# Side-chain swaps in a minibinder against a DUF2529 domain-containing protein

The starting design is a helical minibinder of 76 residues, modelled against a DUF2529 domain-containing protein from Bacillaceae.

Target sequence: MFKIFSTQLNGYFTRISQNEEANIEDSARLLAQAMIGDGTIYLHGTKEMEGVVCEALYGAEPLKNAKRLFEGEAKANVTSADRVLLISRSSTDEEIISLAKNFQEEGNFIVGISALQEGEQSLEQFTDVHIDTKLLKALIPDDDGSRYGFPSLMIALFAYHNLKFTIDEIMNEYE

Starting binder sequence: MSEAAKRRRREQAKQILDIIYESGLTKAELREKLLNASDDVLRRFGIDPRERGELEGFDALGLNDPEFYEALIASR

Backbone model:
Amino acid sequence: MFKIFSTQLNGYFTRISQNEEANIEDSARLLAQAMIGDGTIYLHGTKEMEGVVCEALYGAEPLKNAKRLFEGEAKANVTSADRVLLISRSSTDEEIISLAKNFQEEGNFIVGISALQEGEQSLEQFTDVHIDTKLLKALIPDDDGSRYGFPSLMIALFAYHNLKFTIDEIMNEYE
Amino acid sequence: MSEAAKRRRREQAKQILDIIYESGLTKAELREKLLNASDDVLRRFGIDPRERGELEGFDALGLNDPEFYEALIASR
Repeated sequence: MFKIFSTQLNGYFTRISQNEEANIEDSARLLAQAMIGDGTIYLHGTKEMEGVVCEALYGAEPLKNAKRLFEGEAKANVTSADRVLLISRSSTDEEIISLAKNFQEEGNFIVGISALQEGEQSLEQFTDVHIDTKLLKALIPDDDGSRYGFPSLMIALFAYHNLKFTIDEIMNEYE
Repeated sequence: MSEAAKRRRREQAKQILDIIYESGLTKAELREKLLNASDDVLRRFGIDPRERGELEGFDALGLNDPEFYEALIASR
């Protein structure tokens, strides 16, 4: 059980490290601009992706200049000095797409993290850079041919940590 | 949006960041520059001068234009 789960999960980590490196670097450069420009990185994650926001704000190594996009129902006023990071399980999440579209119309810079999925609309279409977490199918086969184990937050956190490490590298260049 | 357009937007944002960083101005000081900018400067870059006193006026019309920030910083 754990060996199958671990092997599959490590497979996703390896694919993200190899295939999303350019997107992570572009995302990091864009987000770092808020830090250099004395702006804020506003974070929003739907459903379980709130866990990424918690890691960014309250983890052992918090993301500097980061704030929640929402305080209760009140959405922050995002300026040209600010950057937005939107996280969802699937790129077809309607709430996250609606937010991304509104920010894009306002000229704001948006980074997305989600599993890229085809649909009428996809988060990737409305962001300046998108990091694909790739998980679209449960990891563990069951005896009846069904599947279970959908560690979307674990994979998103891996992508987030690589993003944070890259932001820190970039900030060393500006200091 | 095309990949080329996204790349151009990112390059412009980096240029704007470099201009702001070299100026030494804070976000508050940039807002003050916006409030003091001439109506002609604001109109040149598509900003309605009647909205300069609102927070949205600072971000109006997707100002991903390095020339605007150069003009703003240079203004008195």

The binder rests mainly on its first helix. Its K6 hydrogen-bonds to the backbone of target E124 and T127, its R9 and R10 form salt bridges with target D128 and D26 respectively, and its L17 lies against target Q33 and I36. Further along, binder D59 and N64 reach target S80 and F109. All structures and outcomes here are computed, and none comes from measurement. Each round alters the best design so far, called the template. Residues belong to the binder unless marked as the target's.

1. The swaps are R to H at position 10 and Y to E at position 69. R10 pairs with target D26, contacts target V129 and bonds to the backbone of target D128, while Y69 in helix 5 has no steady contact. The result is a predicted loss, and the variant cannot be placed reliably. Histidine, shorter and mostly neutral, probably cannot replace arginine between these acids, although E69 may contribute.

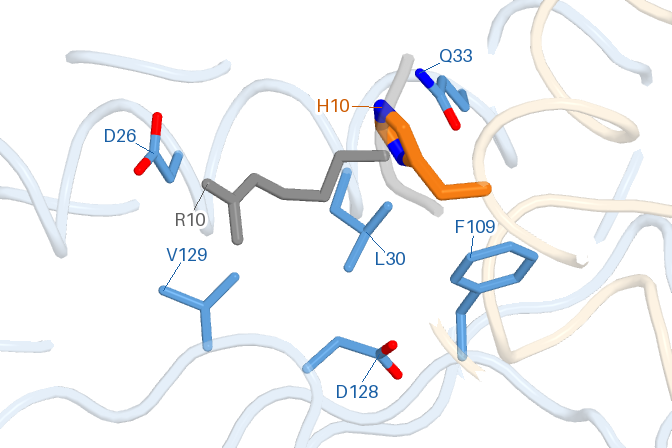
R to H at position 10 is overlaid on the earlier pose, with the old side chain gray, the new one orange and target residues, including D26, D128 and V129, blue. The close-ups each come from a single predicted structure, whose polar contacts are dashed; a bond that most other predictions lack is treated as absent in the text.

2. This round changes A to G at position 13, which grazes target L30, Q33 and F109, and R to E at position 31, a helix 2 site with no steady contact. Predicted affinity decreases. No dependable binding mode emerges, perhaps because glycine loosens the main interface helix.

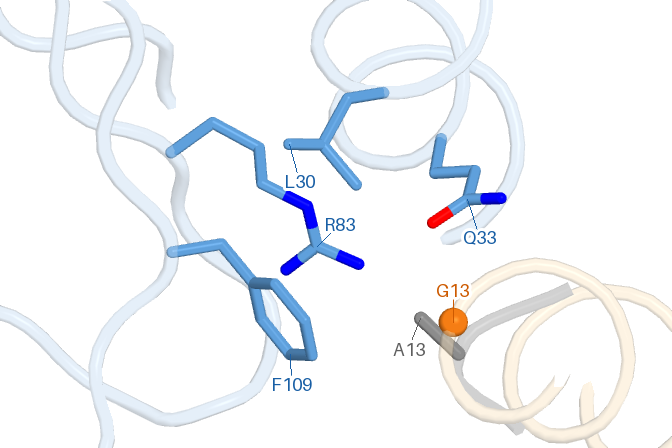
A to G at position 13 is overlaid on the earlier pose near target L30, Q33 and F109.

3. Three swaps come together: L to V at position 17, D to L at position 18 and Y to I at position 69. L17 rests on target Q33 and I36, D18 brushes target Y174, and Y69 has no regular partner. The variant is predicted to bind more weakly. Its placement is uncertain, but valine's shorter reach and lower helix propensity could matter.

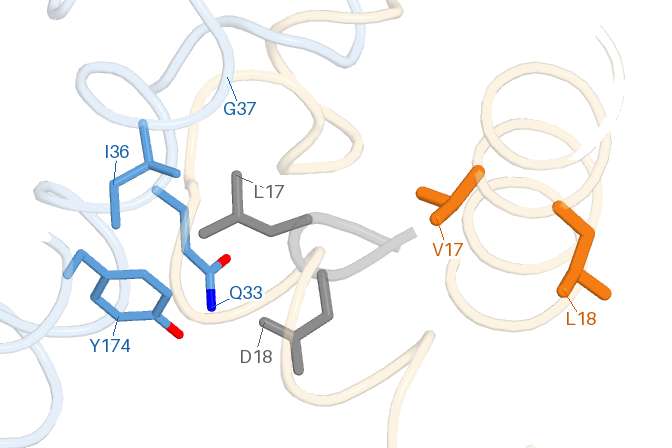
L to V at position 17 and D to L at position 18 are overlaid on the earlier pose beside target Q33, I36 and Y174.

4. The swaps are K to S at position 14, which lightly touches target Q33, and D to Q at position 59 in helix 4, which hydrogen-bonds to target S80. A predicted gain makes this the template. S14 bonds to target R29, while Q59 bonds to target Q33 and R83 and holds target S80 through its backbone. Elsewhere, D18 pairs with target R29 and F58 meets target G37. The wider polar network plausibly helps, though neither swap is tested alone.

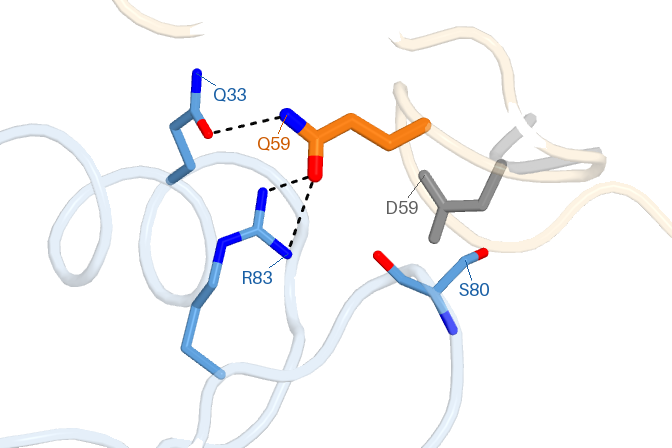
D to Q at position 59 is shown in the new pose with target Q33, S80 and R83.

5. Next come A to L at position 13 and I to Q at position 20. The backbone of A13 bonds to target Q33, and I20 just reaches target Y174. A large predicted loss follows, with no trustworthy pose. Leucine may be too bulky so near the target, or glutamine may remove useful nonpolar surface.

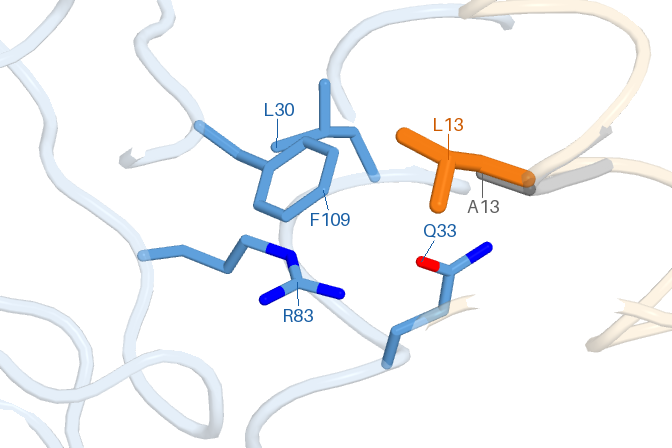
A to L at position 13 appears with target L30, Q33, R83 and F109.

6. This round combines I to A at position 16, K to R at position 27 and Q to R at position 59. I16 skims target Q33, K27 in helix 2 engages target M35, I36 and D38, and Q59 bonds to target Q33, S80 and R83. Predicted affinity decreases. A16 and R27 keep broadly similar contacts, but R59 turns to target A81 and the backbone of target D38. Losing the glutamine's bonds is a possible cause, even though N64 gains one to target R83.

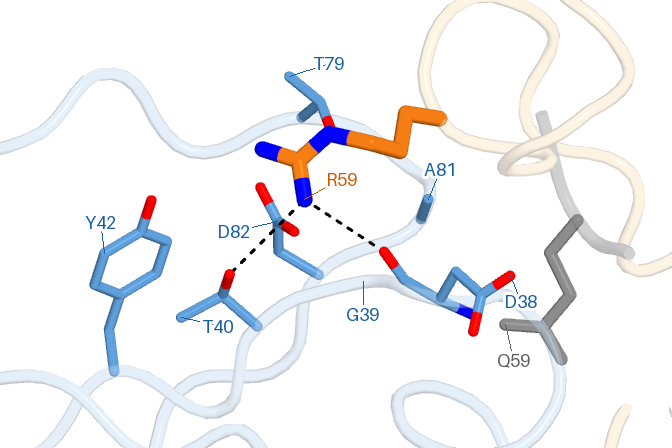
Q to R at position 59 is shown in the new pose near target D38, T79 and A81.

7. The single swap is G to A at position 62, a helix 4 site without steady target contact. The design is predicted to bind more weakly. Alanine makes no lasting contact either, so the contacts do not explain the result. The local backbone may need glycine's flexibility.

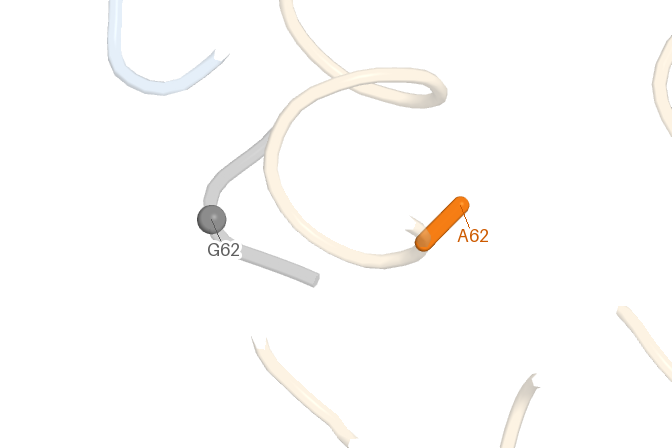
G to A at position 62 is shown in the new pose, with no target residue near enough to draw.

8. The swaps are A to V at position 13, K to R at position 27 and L to K at position 55. A13 bonds through its backbone to target Q33, K27 engages target M35, I36 and D38, and L55 has no steady partner. Predicted affinity increases, and all three carry forward. V13 nestles against target L30, Q33 and F109, R27 lies on target I36 and M171, and K55 stays free. Valine may fill a space that glycine leaves empty and leucine overfills, although each of these comes with other swaps.

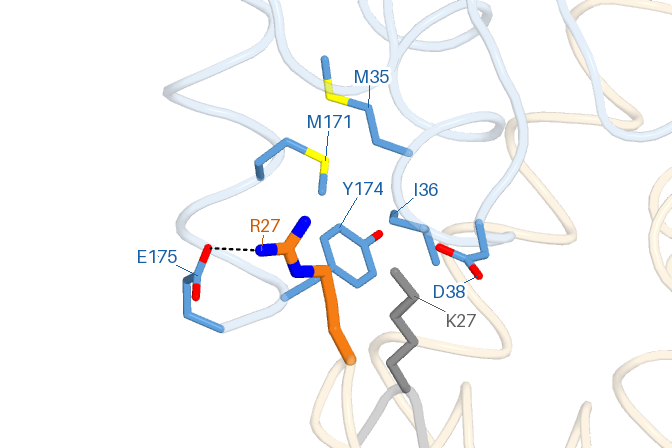
K to R at position 27 appears with target M35, I36, D38 and M171.

9. Helix 1 receives S to Y at position 14 and L to W at position 17. S14 bonds to target R29, and L17 contacts target R29, Q33 and Y174. The variant is predicted to bind more tightly and becomes the template. Y14 bonds to target D26 and lies along target R29. W17 bonds to the backbone of target R29 and spreads across target A32, I36, I170 and Y174. Its broad ring probably covers this largely nonpolar patch better, though the two effects are not separated.

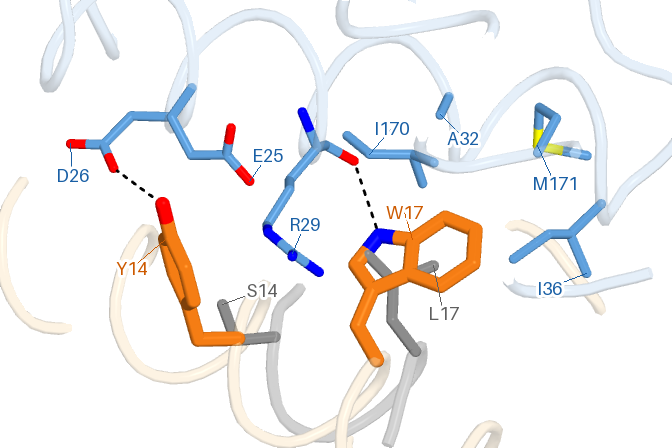
L to W at position 17 and S to Y at position 14 appear with target D26, R29, A32, I36 and I170.

10. The only swap is R to E at position 10, where arginine engages target D26, V129 and the backbone of target D128. Predicted affinity decreases sharply. E10 still touches target D26, but the salt bridge and backbone bond are gone. Repulsion in place of attraction is the likely cause.

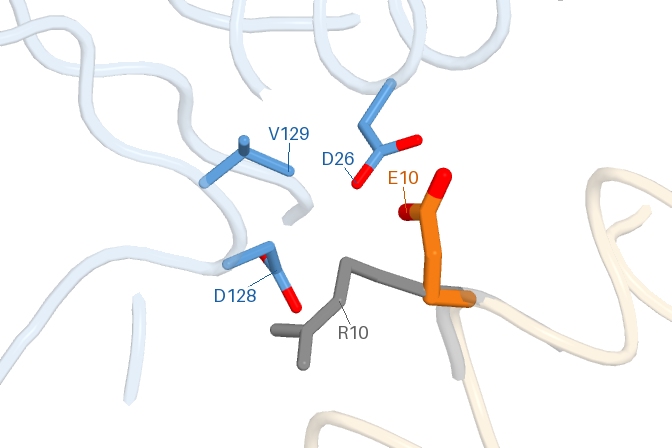
R to E at position 10 appears with target D26, D128 and V129.

11. This round changes Y to D at position 14, where tyrosine contacts target D26 and R29. Predicted affinity is essentially unchanged, and the template keeps Y14. D14 forms a salt bridge with target R29 but sits near the like charge of target D26, while R27 loses its bonds to target Y174 and E175. These effects may roughly cancel.

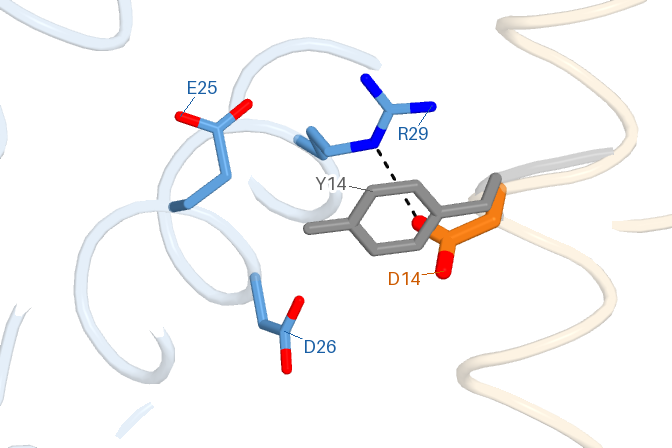
Y to D at position 14 appears with target E25, D26 and R29.

12. The swaps are L to E at position 30, K to R at position 55 and N to D at position 64. Binder L30 rests on target Y174, K55 grazes target D38, and the loop residue N64 bonds to target Q33 and contacts target F109. The predicted loss is large, and the pose is unresolved. Placing acids against two aromatic residues may carry a heavy desolvation cost.

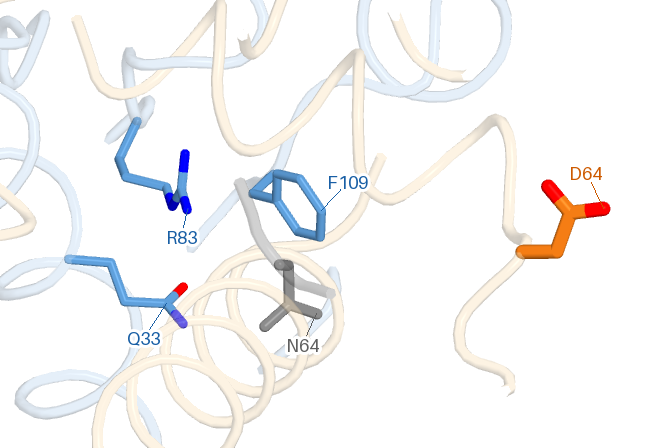
N to D at position 64 is overlaid on the earlier pose near target Q33, R83 and F109.

13. This round brings K to Y at position 6, Y to W at position 21 and R to E at position 27. K6 bonds to the backbone of target E124, Q125 and T127, Y21 contacts target I170, E173 and Y174, and R27 engages target Y174 and E175. The variant is predicted to bind more weakly. Y6 lies against target Q104 and F126 through D128, W21 meets target R29 and I170, and E27 approaches target D38. The lost lysine bonds and the new like-charge pair are both plausible causes.

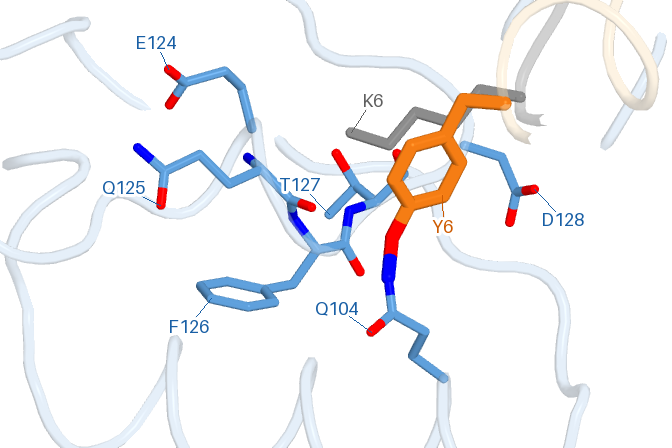
K to Y at position 6 appears with target Q104 and E124 through D128.

14. The single swap is R to L at position 27, where arginine lies on target Y174 and forms a salt bridge with target E175. Predicted affinity increases, and leucine enters the template. L27 contacts target I36 and Y174, and its backbone bonds to that of target Y174. Nonpolar fit appears to be worth more here than the salt bridge.

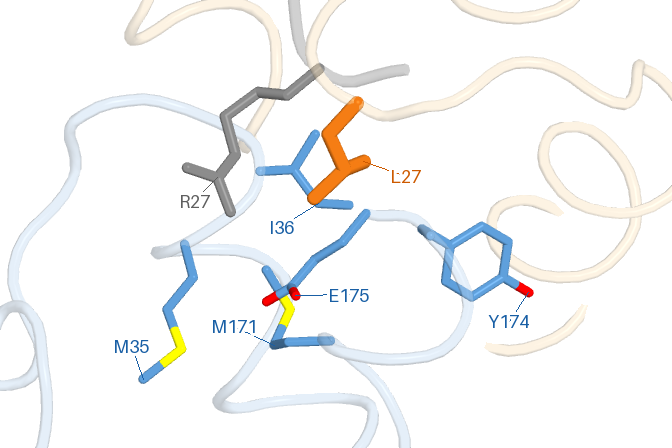
R to L at position 27 appears with target I36, M171, Y174 and E175.

15. The swaps are W to H at position 17, I to R at position 20 and G to W at position 62. W17 spans the patch around target A32, I36 and I170, I20 rests on target Y174, and the backbone of G62 bonds to target R83. The variant is predicted to bind far more weakly. H17 retains only target R29 and Y174, R20 reaches target Q33, I36 and Y174, and W62 meets target I36 while L61 loses it. Poorer coverage of the patch and a rearranged helix 4 could both contribute.

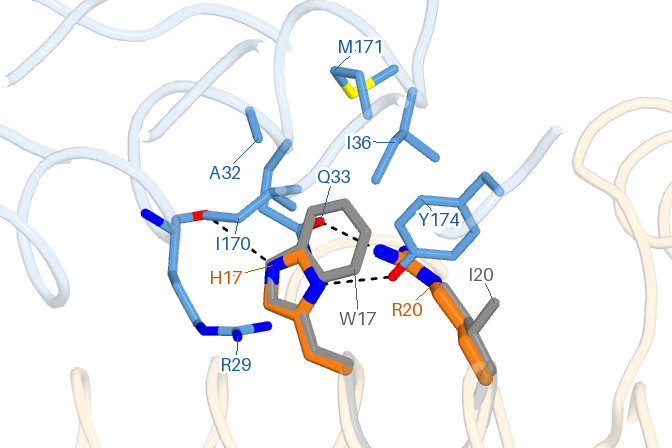
W to H at position 17 and I to R at position 20 appear with target R29, Q33, I36 and Y174.

16. This round pairs R to S at position 31 with G to A at position 62. In the template, R31 forms a salt bridge with target D38 and the backbone of G62 bonds to target R83. The outcome is a predicted loss. Neither new residue holds a steady contact. The missing bonds may matter, although round 7 suggests that alanine is unfavorable even without a bond to lose.

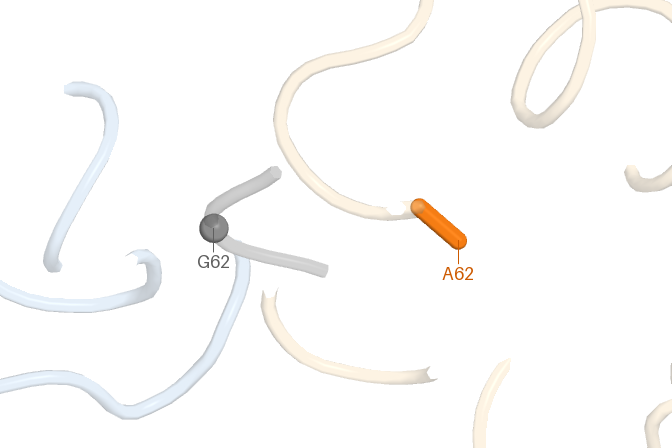
G to A at position 62 is shown in the new pose, with no target residue within drawing range.

The best design is the template from round 14, which is predicted to bind far more tightly than the starting design. It carries V13, Y14, W17, L27, K55 and Q59.

Final binder sequence: MSEAAKRRRREQVYQIWDIIYESGLTLAELREKLLNASDDVLRRFGIDPRERGEKEGFQALGLNDPEFYEALIASR

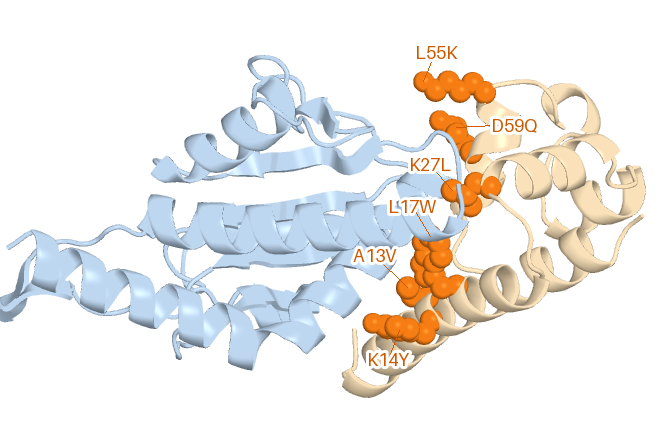
The final complex shows the target in pale blue, the binder in pale orange and the side chains that differ from the start as orange spheres.

The predictions favor a binder that covers the nonpolar surface around target A32, I36, I170 and Y174. Tryptophan at position 17 and leucine at position 27 suit it, supported by I20, Y21 and L61, though only the leucine is tested alone. A compact valine appears to fit position 13, while position 14 accepts either tyrosine or aspartate beside target R29.

At the acidic end of the site, the predictions favor long, basic side chains at positions 6, 9 and 10, which bond to the target backbone and complement the charge of target D26 and D128. The evidence is clearest for R10. They also favor keeping glycine at position 62 and, less certainly, neutral amides at positions 59 and 64. An acid at position 10 and alanine at position 62 are the clearest things to avoid. Rounds with several swaps also caution against glycine or leucine at position 13, smaller side chains at position 17, and acids at positions 27, 30 and 64.